The target was a putative bacterial pterin-4-alpha-carbinolamine dehydratase.

Target sequence: MRLSEAEVRERLKGLPGWTYTGGRIEKRYPFRAFTDGLAFVNRVAAIAEALDHHPDVLLQYGSVTLMCTTHSEKGVTEKDFELAARCELALAEE

Starting minibinder sequence: SEAEIRRKAEKLHREGIAALKELKALVKKYPRKSKVLRKVDVLLQVYIARLKEYAKNKKVAKLLRRVERYHKKVKKILARAIEEEAREAARNQ

Computed backbone of the complex, before any changes:
Amino acid sequence: MRLSEAEVRERLKGLPGWTYTGGRIEKRYPFRAFTDGLAFVNRVAAIAEALDHHPDVLLQYGSVTLMCTTHSEKGVTEKDFELAARCELALAEE
Amino acid sequence: SEAEIRRKAEKLHREGIAALKELKALVKKYPRKSKVLRKVDVLLQVYIARLKEYAKNKKVAKLLRRVERYHKKVKKILARAIEEEAREAARNQ
Repeated sequence: MRLSEAEVRERLKGLPGWTYTGGRIEKRYPFRAFTDGLAFVNRVAAIAEALDHHPDVLLQYGSVTLMCTTHSEKGVTEKDFELAARCELALAEE
Repeated sequence: SEAEIRRKAEKLHREGIAALKELKALVKKYPRKSKVLRKVDVLLQVYIARLKEYAKNKKVAKLLRRVERYHKKVKKILARAIEEEAREAARNQ
């Protein structure tokens, strides 16, 4: 179910660095080495496959940007927050 | 349909049980690391919201109460971890 703006902003309090614009949540992750960014993208892909819910991913020389929305709901849902939180945990567990 | 609703509730129940087990393990492993605990808190909020949508299902309602009780515990653990980290930061400058 699509979340209200107030609900999205409340959830975002637990995800520092994630922002809400244009009906999606997103975060840019800096990486010094391009291959570290690519490795993170592969970990994100594994998470997305396990959840059957996929982000848009922008891999750039110095960063990876994750952009999460639920197209069928035309906005942000709890699935987007689950995806975001699990990607954050993948980095935090290093 | 009622069959579709039942199927989704049963799937959510299985996912919620697995998630709660995983999140409890994370808290046990990192009880003083606020960065990890914040993400656990987000995931608990996510599952509480999802479980509420299917709370007419008896198994889902029971799991919801378990997750809500655990969420209260995690909020206390997180608050303590944040306070301890602030104390350590103040001691170091």

All structures and binding effects described here were predicted by computation; none was measured.

The first mutant, Y47R, ranked about level with the starting design. Tyr47, on the binder's second helix, had rested against the target's Glu82 and hydrogen-bonded to it. Arginine formed a salt bridge with the same glutamate, apparently trading one polar contact for another of similar worth. The starting sequence remained the working design.

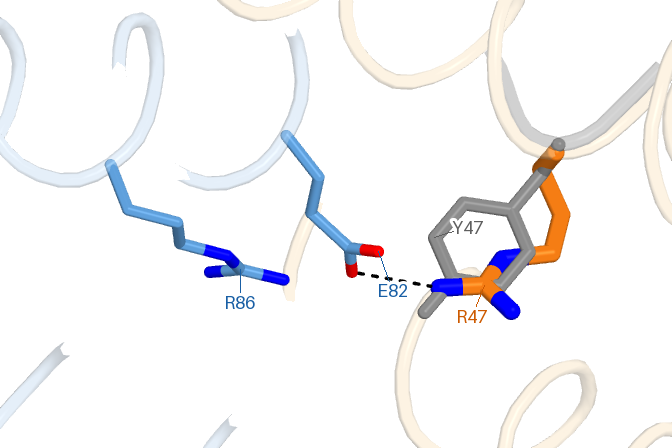
Y47R beside target Glu82 and Arg86, with the old side chain in gray, the new one in orange and the target's residues in blue. Here and below, any dashes link polar atoms that lie close in one sampled model; some don't hold up in repeat predictions, and the text doesn't count them.

K33N, in a binder loop, left predicted affinity essentially unchanged. Lys33 had only grazed the target's Ala92, and asparagine made no lasting contact, so there seemed to be little to lose. The swap was not kept.

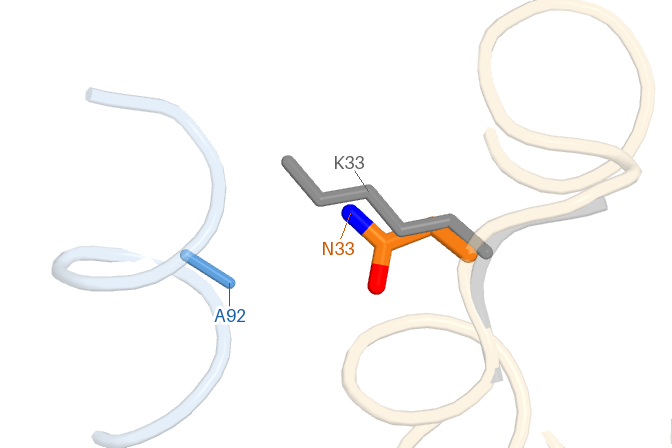
The K33N swap, shown with target Ala92.

K33I, at the same position, ranked worse and was dropped. Isoleucine also lost the faint contact with target Ala92, but asparagine had done so without cost, so the contacts did not explain the result. A branched, hydrophobic side chain may simply have suited this loop less well than a polar one.

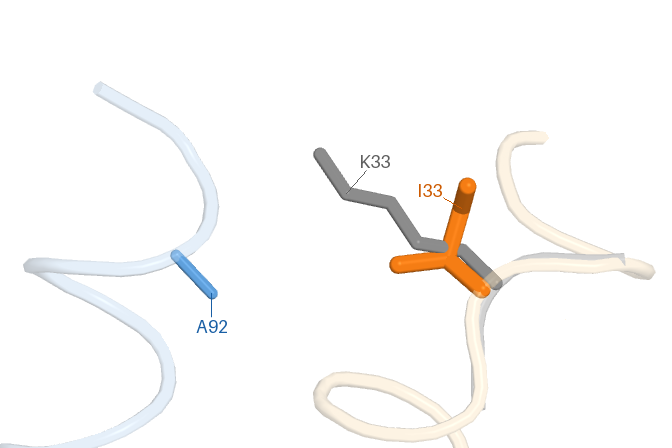
The K33I swap, shown with target Ala92.

With R50W, on the second helix, predicted affinity increased. Arg50 had lain against target Glu78 and formed a salt bridge with Glu82. Tryptophan gave up the charge pair but lay across the target's Glu78, Lys79 and Glu82. Charged side chains have nonpolar carbon stems, and covering these with a broad ring probably outweighed the lost bridge. Elsewhere, binder Tyr30 gained contact with target Glu93 and binder Lys39 with target Ala85, while binder Tyr47 kept only its hydrogen bond to Glu82. This mutant became the working design.

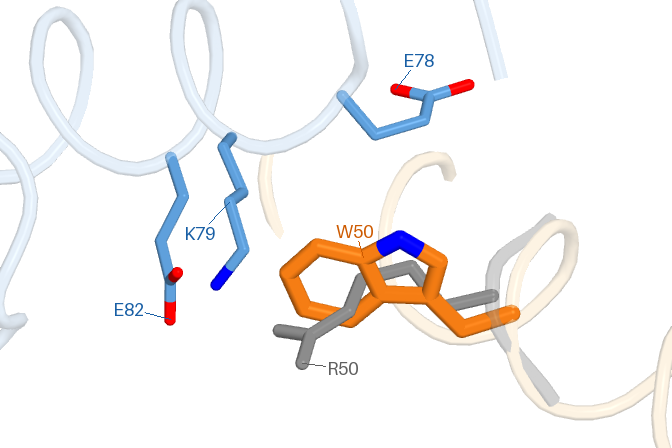
Close-up of R50W with the target's Glu78, Lys79 and Glu82.

The R38K swap was predicted to be harmless but brought no gain, and it was not adopted. Arg38, on the second helix, had touched target Gly14 and Pro16, whereas lysine reached only Gly14. That suggested the Pro16 contact contributed little.

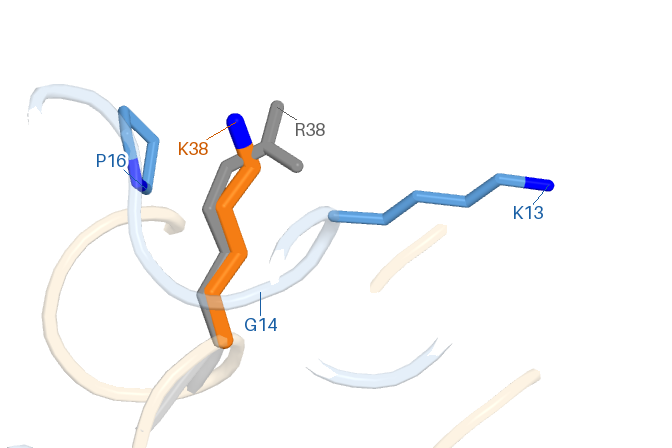
R38K near target Lys13, Gly14 and Pro16.

I5T, on the binder's first helix, made no real difference to the ranking. Neither isoleucine nor the smaller, more polar threonine was in regular contact with the target, consistent with a position outside the interface. The working design kept Ile5.

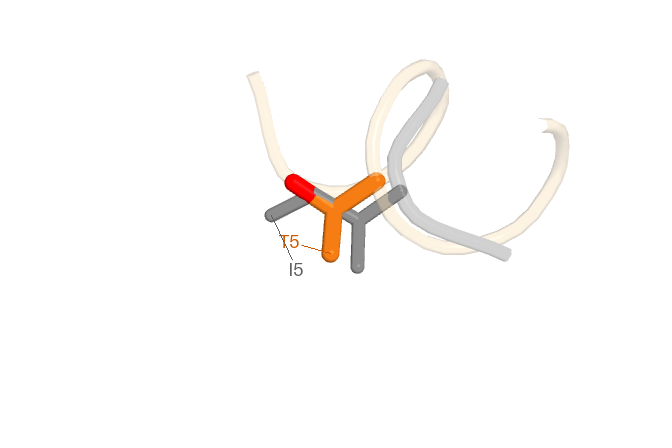
Close-up of I5T, with no target residue near enough to be drawn.

The V46A mutant was predicted to bind far more weakly and was discarded. Val46, on the second helix, had nestled against target Glu78 and Phe81. With alanine there, the binder could no longer be placed reliably on the target, so no new contacts could be read. Trimming valine's methyl groups probably removed hydrophobic packing that helped seat the helix.

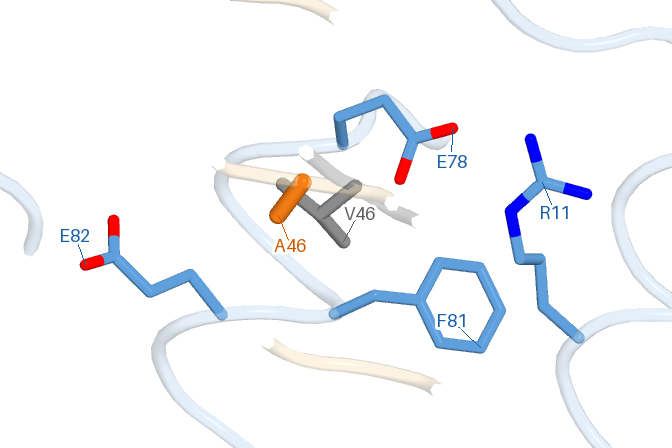
V46A among the target's Arg11, Glu78, Phe81 and Glu82.

Predicted binding held steady with E22D. Glu22, on the first helix, had formed a salt bridge with target Arg86. Aspartate carried the same charge on a shorter side chain and made no persistent contact, which implied that the bridge was dispensable. The swap was not carried forward.

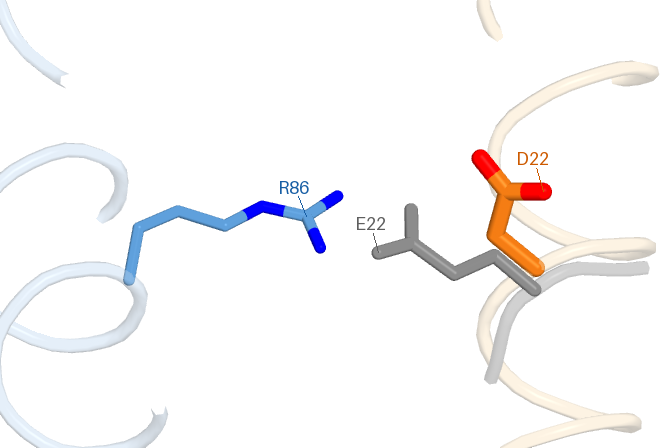
The E22D swap and target Arg86.

W50K decreased predicted affinity, so Trp50 stayed. Lysine formed a salt bridge with target Glu82 in place of the ring's packing across Glu78, Lys79 and Glu82. Binder Val42 picked up target Arg11, while binder Lys39 lost target Ala85. Both arginine and lysine had now ranked below tryptophan, suggesting that this patch rewarded surface coverage more than a complementary charge.

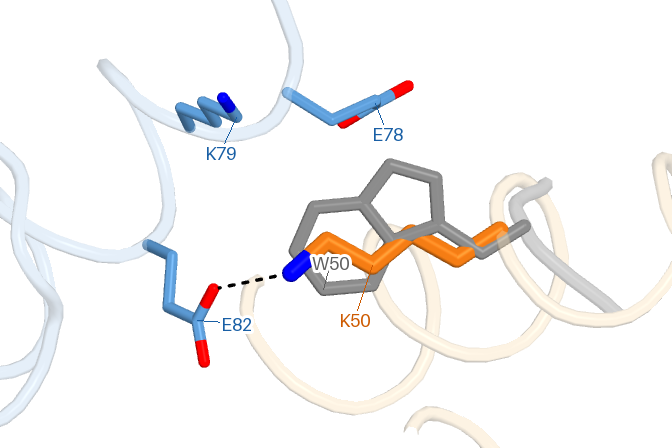
Close-up of W50K with target Glu78, Lys79 and Glu82.

V46L ranked far worse than the working design and was set aside. Leucine still touched target Phe81 but exchanged Glu78 for Arg11. Along the same helix, binder Lys39 lost target Leu15 and Ala85, and binder Val42 also lost Leu15, although binder Tyr47 settled back against Glu82. The longer side chain may have nudged the helix out of its seat. Taken with the alanine result, this pointed to a site that needed valine's size and shape as well as its hydrophobicity.

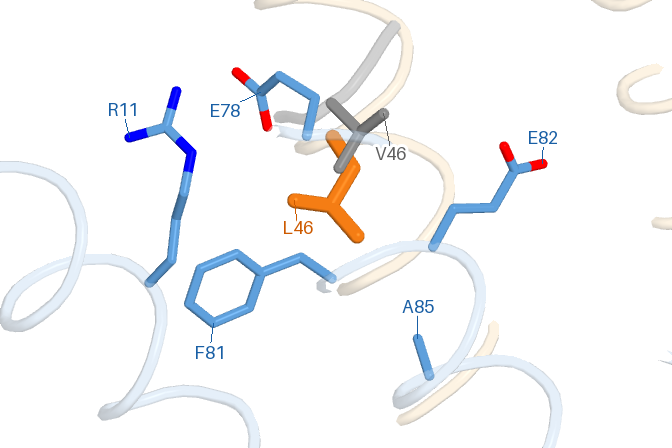
V46L surrounded by target Arg11, Glu78, Phe81, Glu82 and Ala85.

The E22Q mutant ranked on a par with the working design, which stayed as it was. Neutral glutamine replaced the salt bridge to target Arg86 with a hydrogen bond. Neither shortening the side chain nor removing its charge had mattered much, so binder position 22 appeared to be a minor contributor.

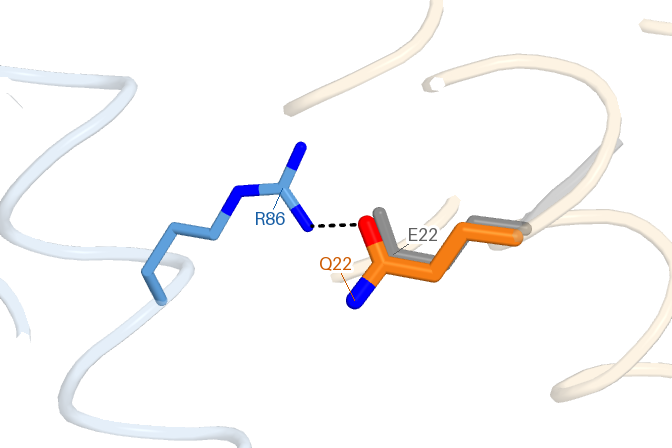
The E22Q swap and target Arg86.

L43Q was predicted to be very harmful and was not kept. Leu43, on the second helix, had sat against the target's Glu82, Ala85 and Arg86, and the mutant yielded no trustworthy bound arrangement. The alanine and the stems of its charged neighbours likely formed a nonpolar bed, where glutamine's amide would have shed water without finding good hydrogen-bond partners.

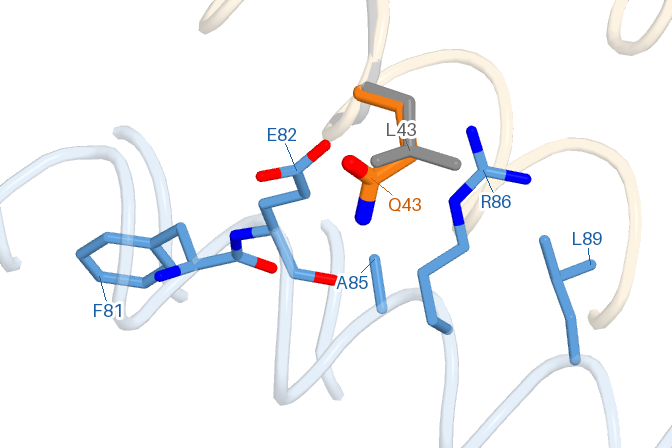
L43Q laid onto the working design's pose, with target Phe81, Glu82, Ala85, Arg86 and Leu89.

For V42M, predicted binding was much weaker, and the working design retained valine. Val42 had fitted against target Gly14, Leu15 and Ala85, but with methionine the binder's position on the target became uncertain. Since both side chains are hydrophobic, the likelier problem was methionine's extra length at a spot where the proteins came close together.

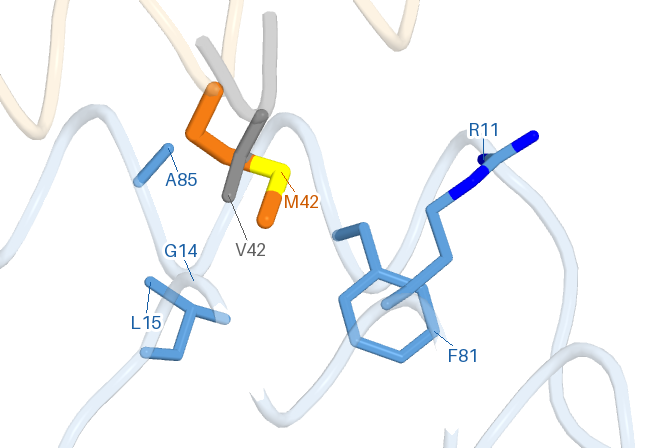
V42M with the target's Arg11, Gly14, Leu15, Phe81 and Ala85.

The Q45W mutant was predicted to bind more weakly and was dropped. Gln45, on the second helix, had leaned on target Arg11 and hydrogen-bonded to it. Tryptophan spread over target Leu3, Arg11, Glu78 and Phe81 but lacked that bond. Binder Val42 also gained target Phe81, while binder Tyr47 lost its hydrogen bond to Glu82. The wider footprint apparently did not repay the lost polar pairing or the cost of accommodating a bulky ring.

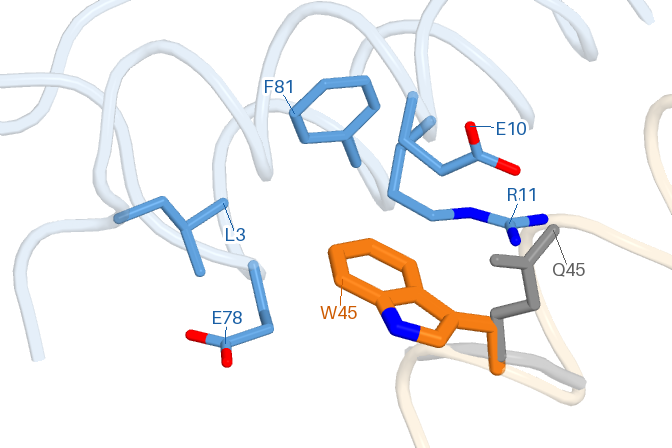
Q45W alongside target Leu3, Glu10, Arg11, Glu78 and Phe81.

Predicted affinity decreased sharply with V46G, which was also discarded. Glycine removed the side chain that had met target Glu78 and Phe81, and no dependable model of the complex emerged. Glycine tends to destabilize helices too, but the similar outcome with helix-friendly alanine made lost packing the simpler explanation.

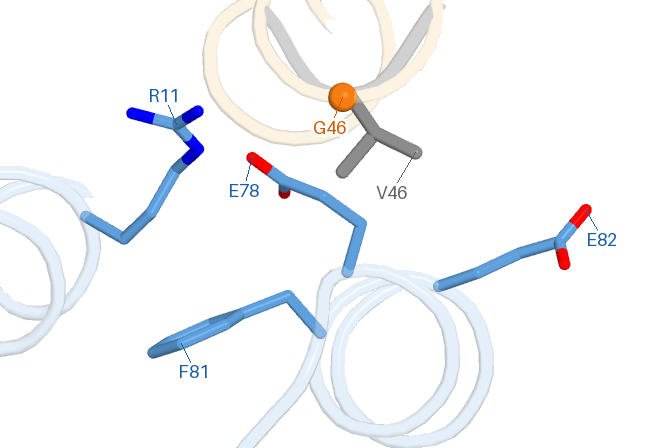
V46G superimposed on the working design's pose, with target Arg11, Glu78, Phe81 and Glu82.

Y47K ranked far worse, so Tyr47 was retained. Lysine replaced tyrosine's hydrogen bond to target Glu82 with a salt bridge. Arginine had made the same kind of bridge without penalty, so the contacts did not account for the drop. Those mutants also differed in background, since Y47R had been made beside binder Arg50 and Y47K beside Trp50.

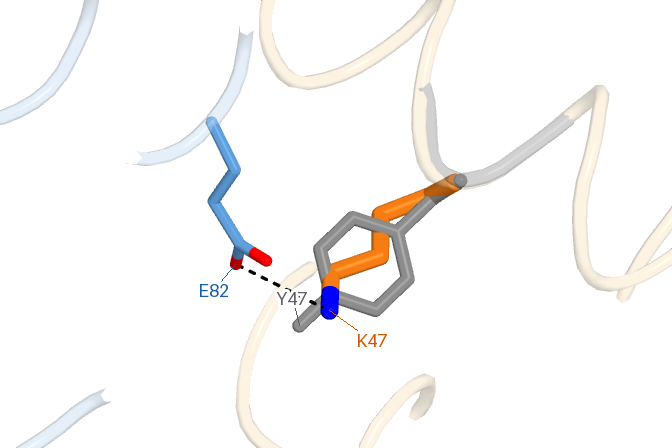
Close-up of Y47K with target Glu82.

The K39P mutant was predicted to bind far more tightly. Lys39 had touched target Leu15, Ala85, Glu88 and Leu89, with a salt bridge to Glu88. Proline lost Leu15 and the bridge but stayed against Ala85, Glu88 and Leu89. Binder Val42 gained target Arg11 and Phe81, and binder Tyr47 lost its hydrogen bond to Glu82. Proline often disrupts helices, but position 39 lay near the start of the second helix, where it is more easily tolerated. Its compact, rigid ring may have suited the nonpolar Ala85 and Leu89 surface and let the helix settle more snugly. The swap was carried into the working design.

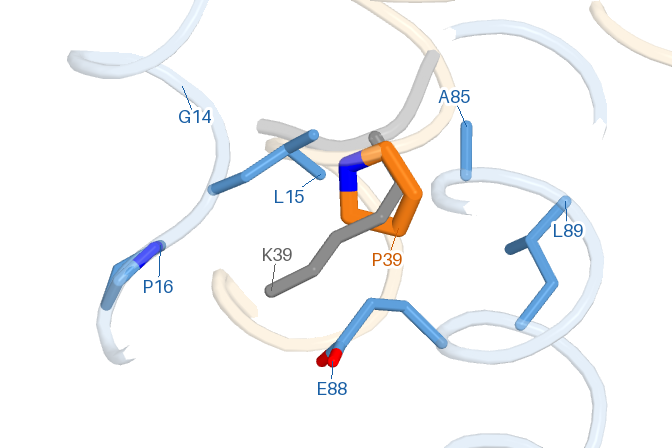
K39P with the target's Gly14, Leu15, Pro16, Ala85, Glu88 and Leu89.

The best design overall combined R50W and K39P. It ranked far better than the starting minibinder, and its interface was predicted with confidence.

Final sequence: SEAEIRRKAEKLHREGIAALKELKALVKKYPRKSKVLRPVDVLLQVYIAWLKEYAKNKKVAKLLRRVERYHKKVKKILARAIEEEAREAARNQ

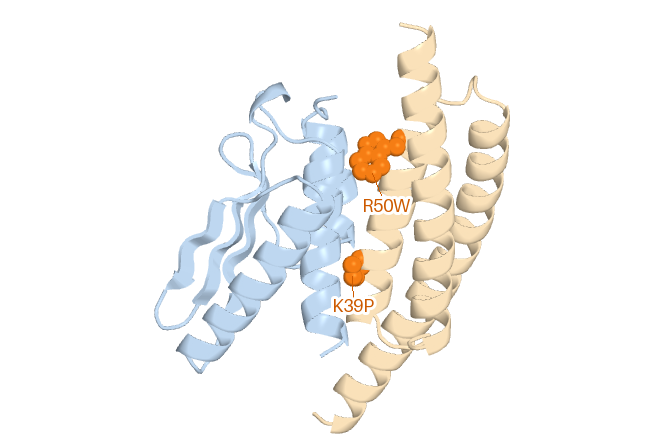
The whole final complex, with the target in pale blue, the binder in pale orange and the side chains changed by K39P and R50W as orange spheres.

Against this target, the predictions favored a binder helix with closely fitted, largely nonpolar side chains at positions 39, 42, 43, 46 and 50. That meant a compact proline at 39 against target Ala85, Glu88 and Leu89, and a short valine at 42 among target Arg11, Gly14, Leu15, Phe81 and Ala85. Leucine was favored at 43 over target Glu82, Ala85 and Arg86, valine at 46 against target Glu78 and Phe81, and a broad tryptophan ring at 50 across target Glu78, Lys79 and Glu82. Beside this face, binder Gln45, hydrogen-bonded to target Arg11, was preferred to a large aromatic.

Although the site was rich in charged residues, salt bridges seemed to count for little. The one from binder Glu22 was expendable, and both swaps predicted to be helpful gave one up. The predictions argued against shrinking or enlarging the binder's Val46, lengthening Val42, making Leu43 polar, placing lysine at 47 or 50, or putting isoleucine in the loop at 33.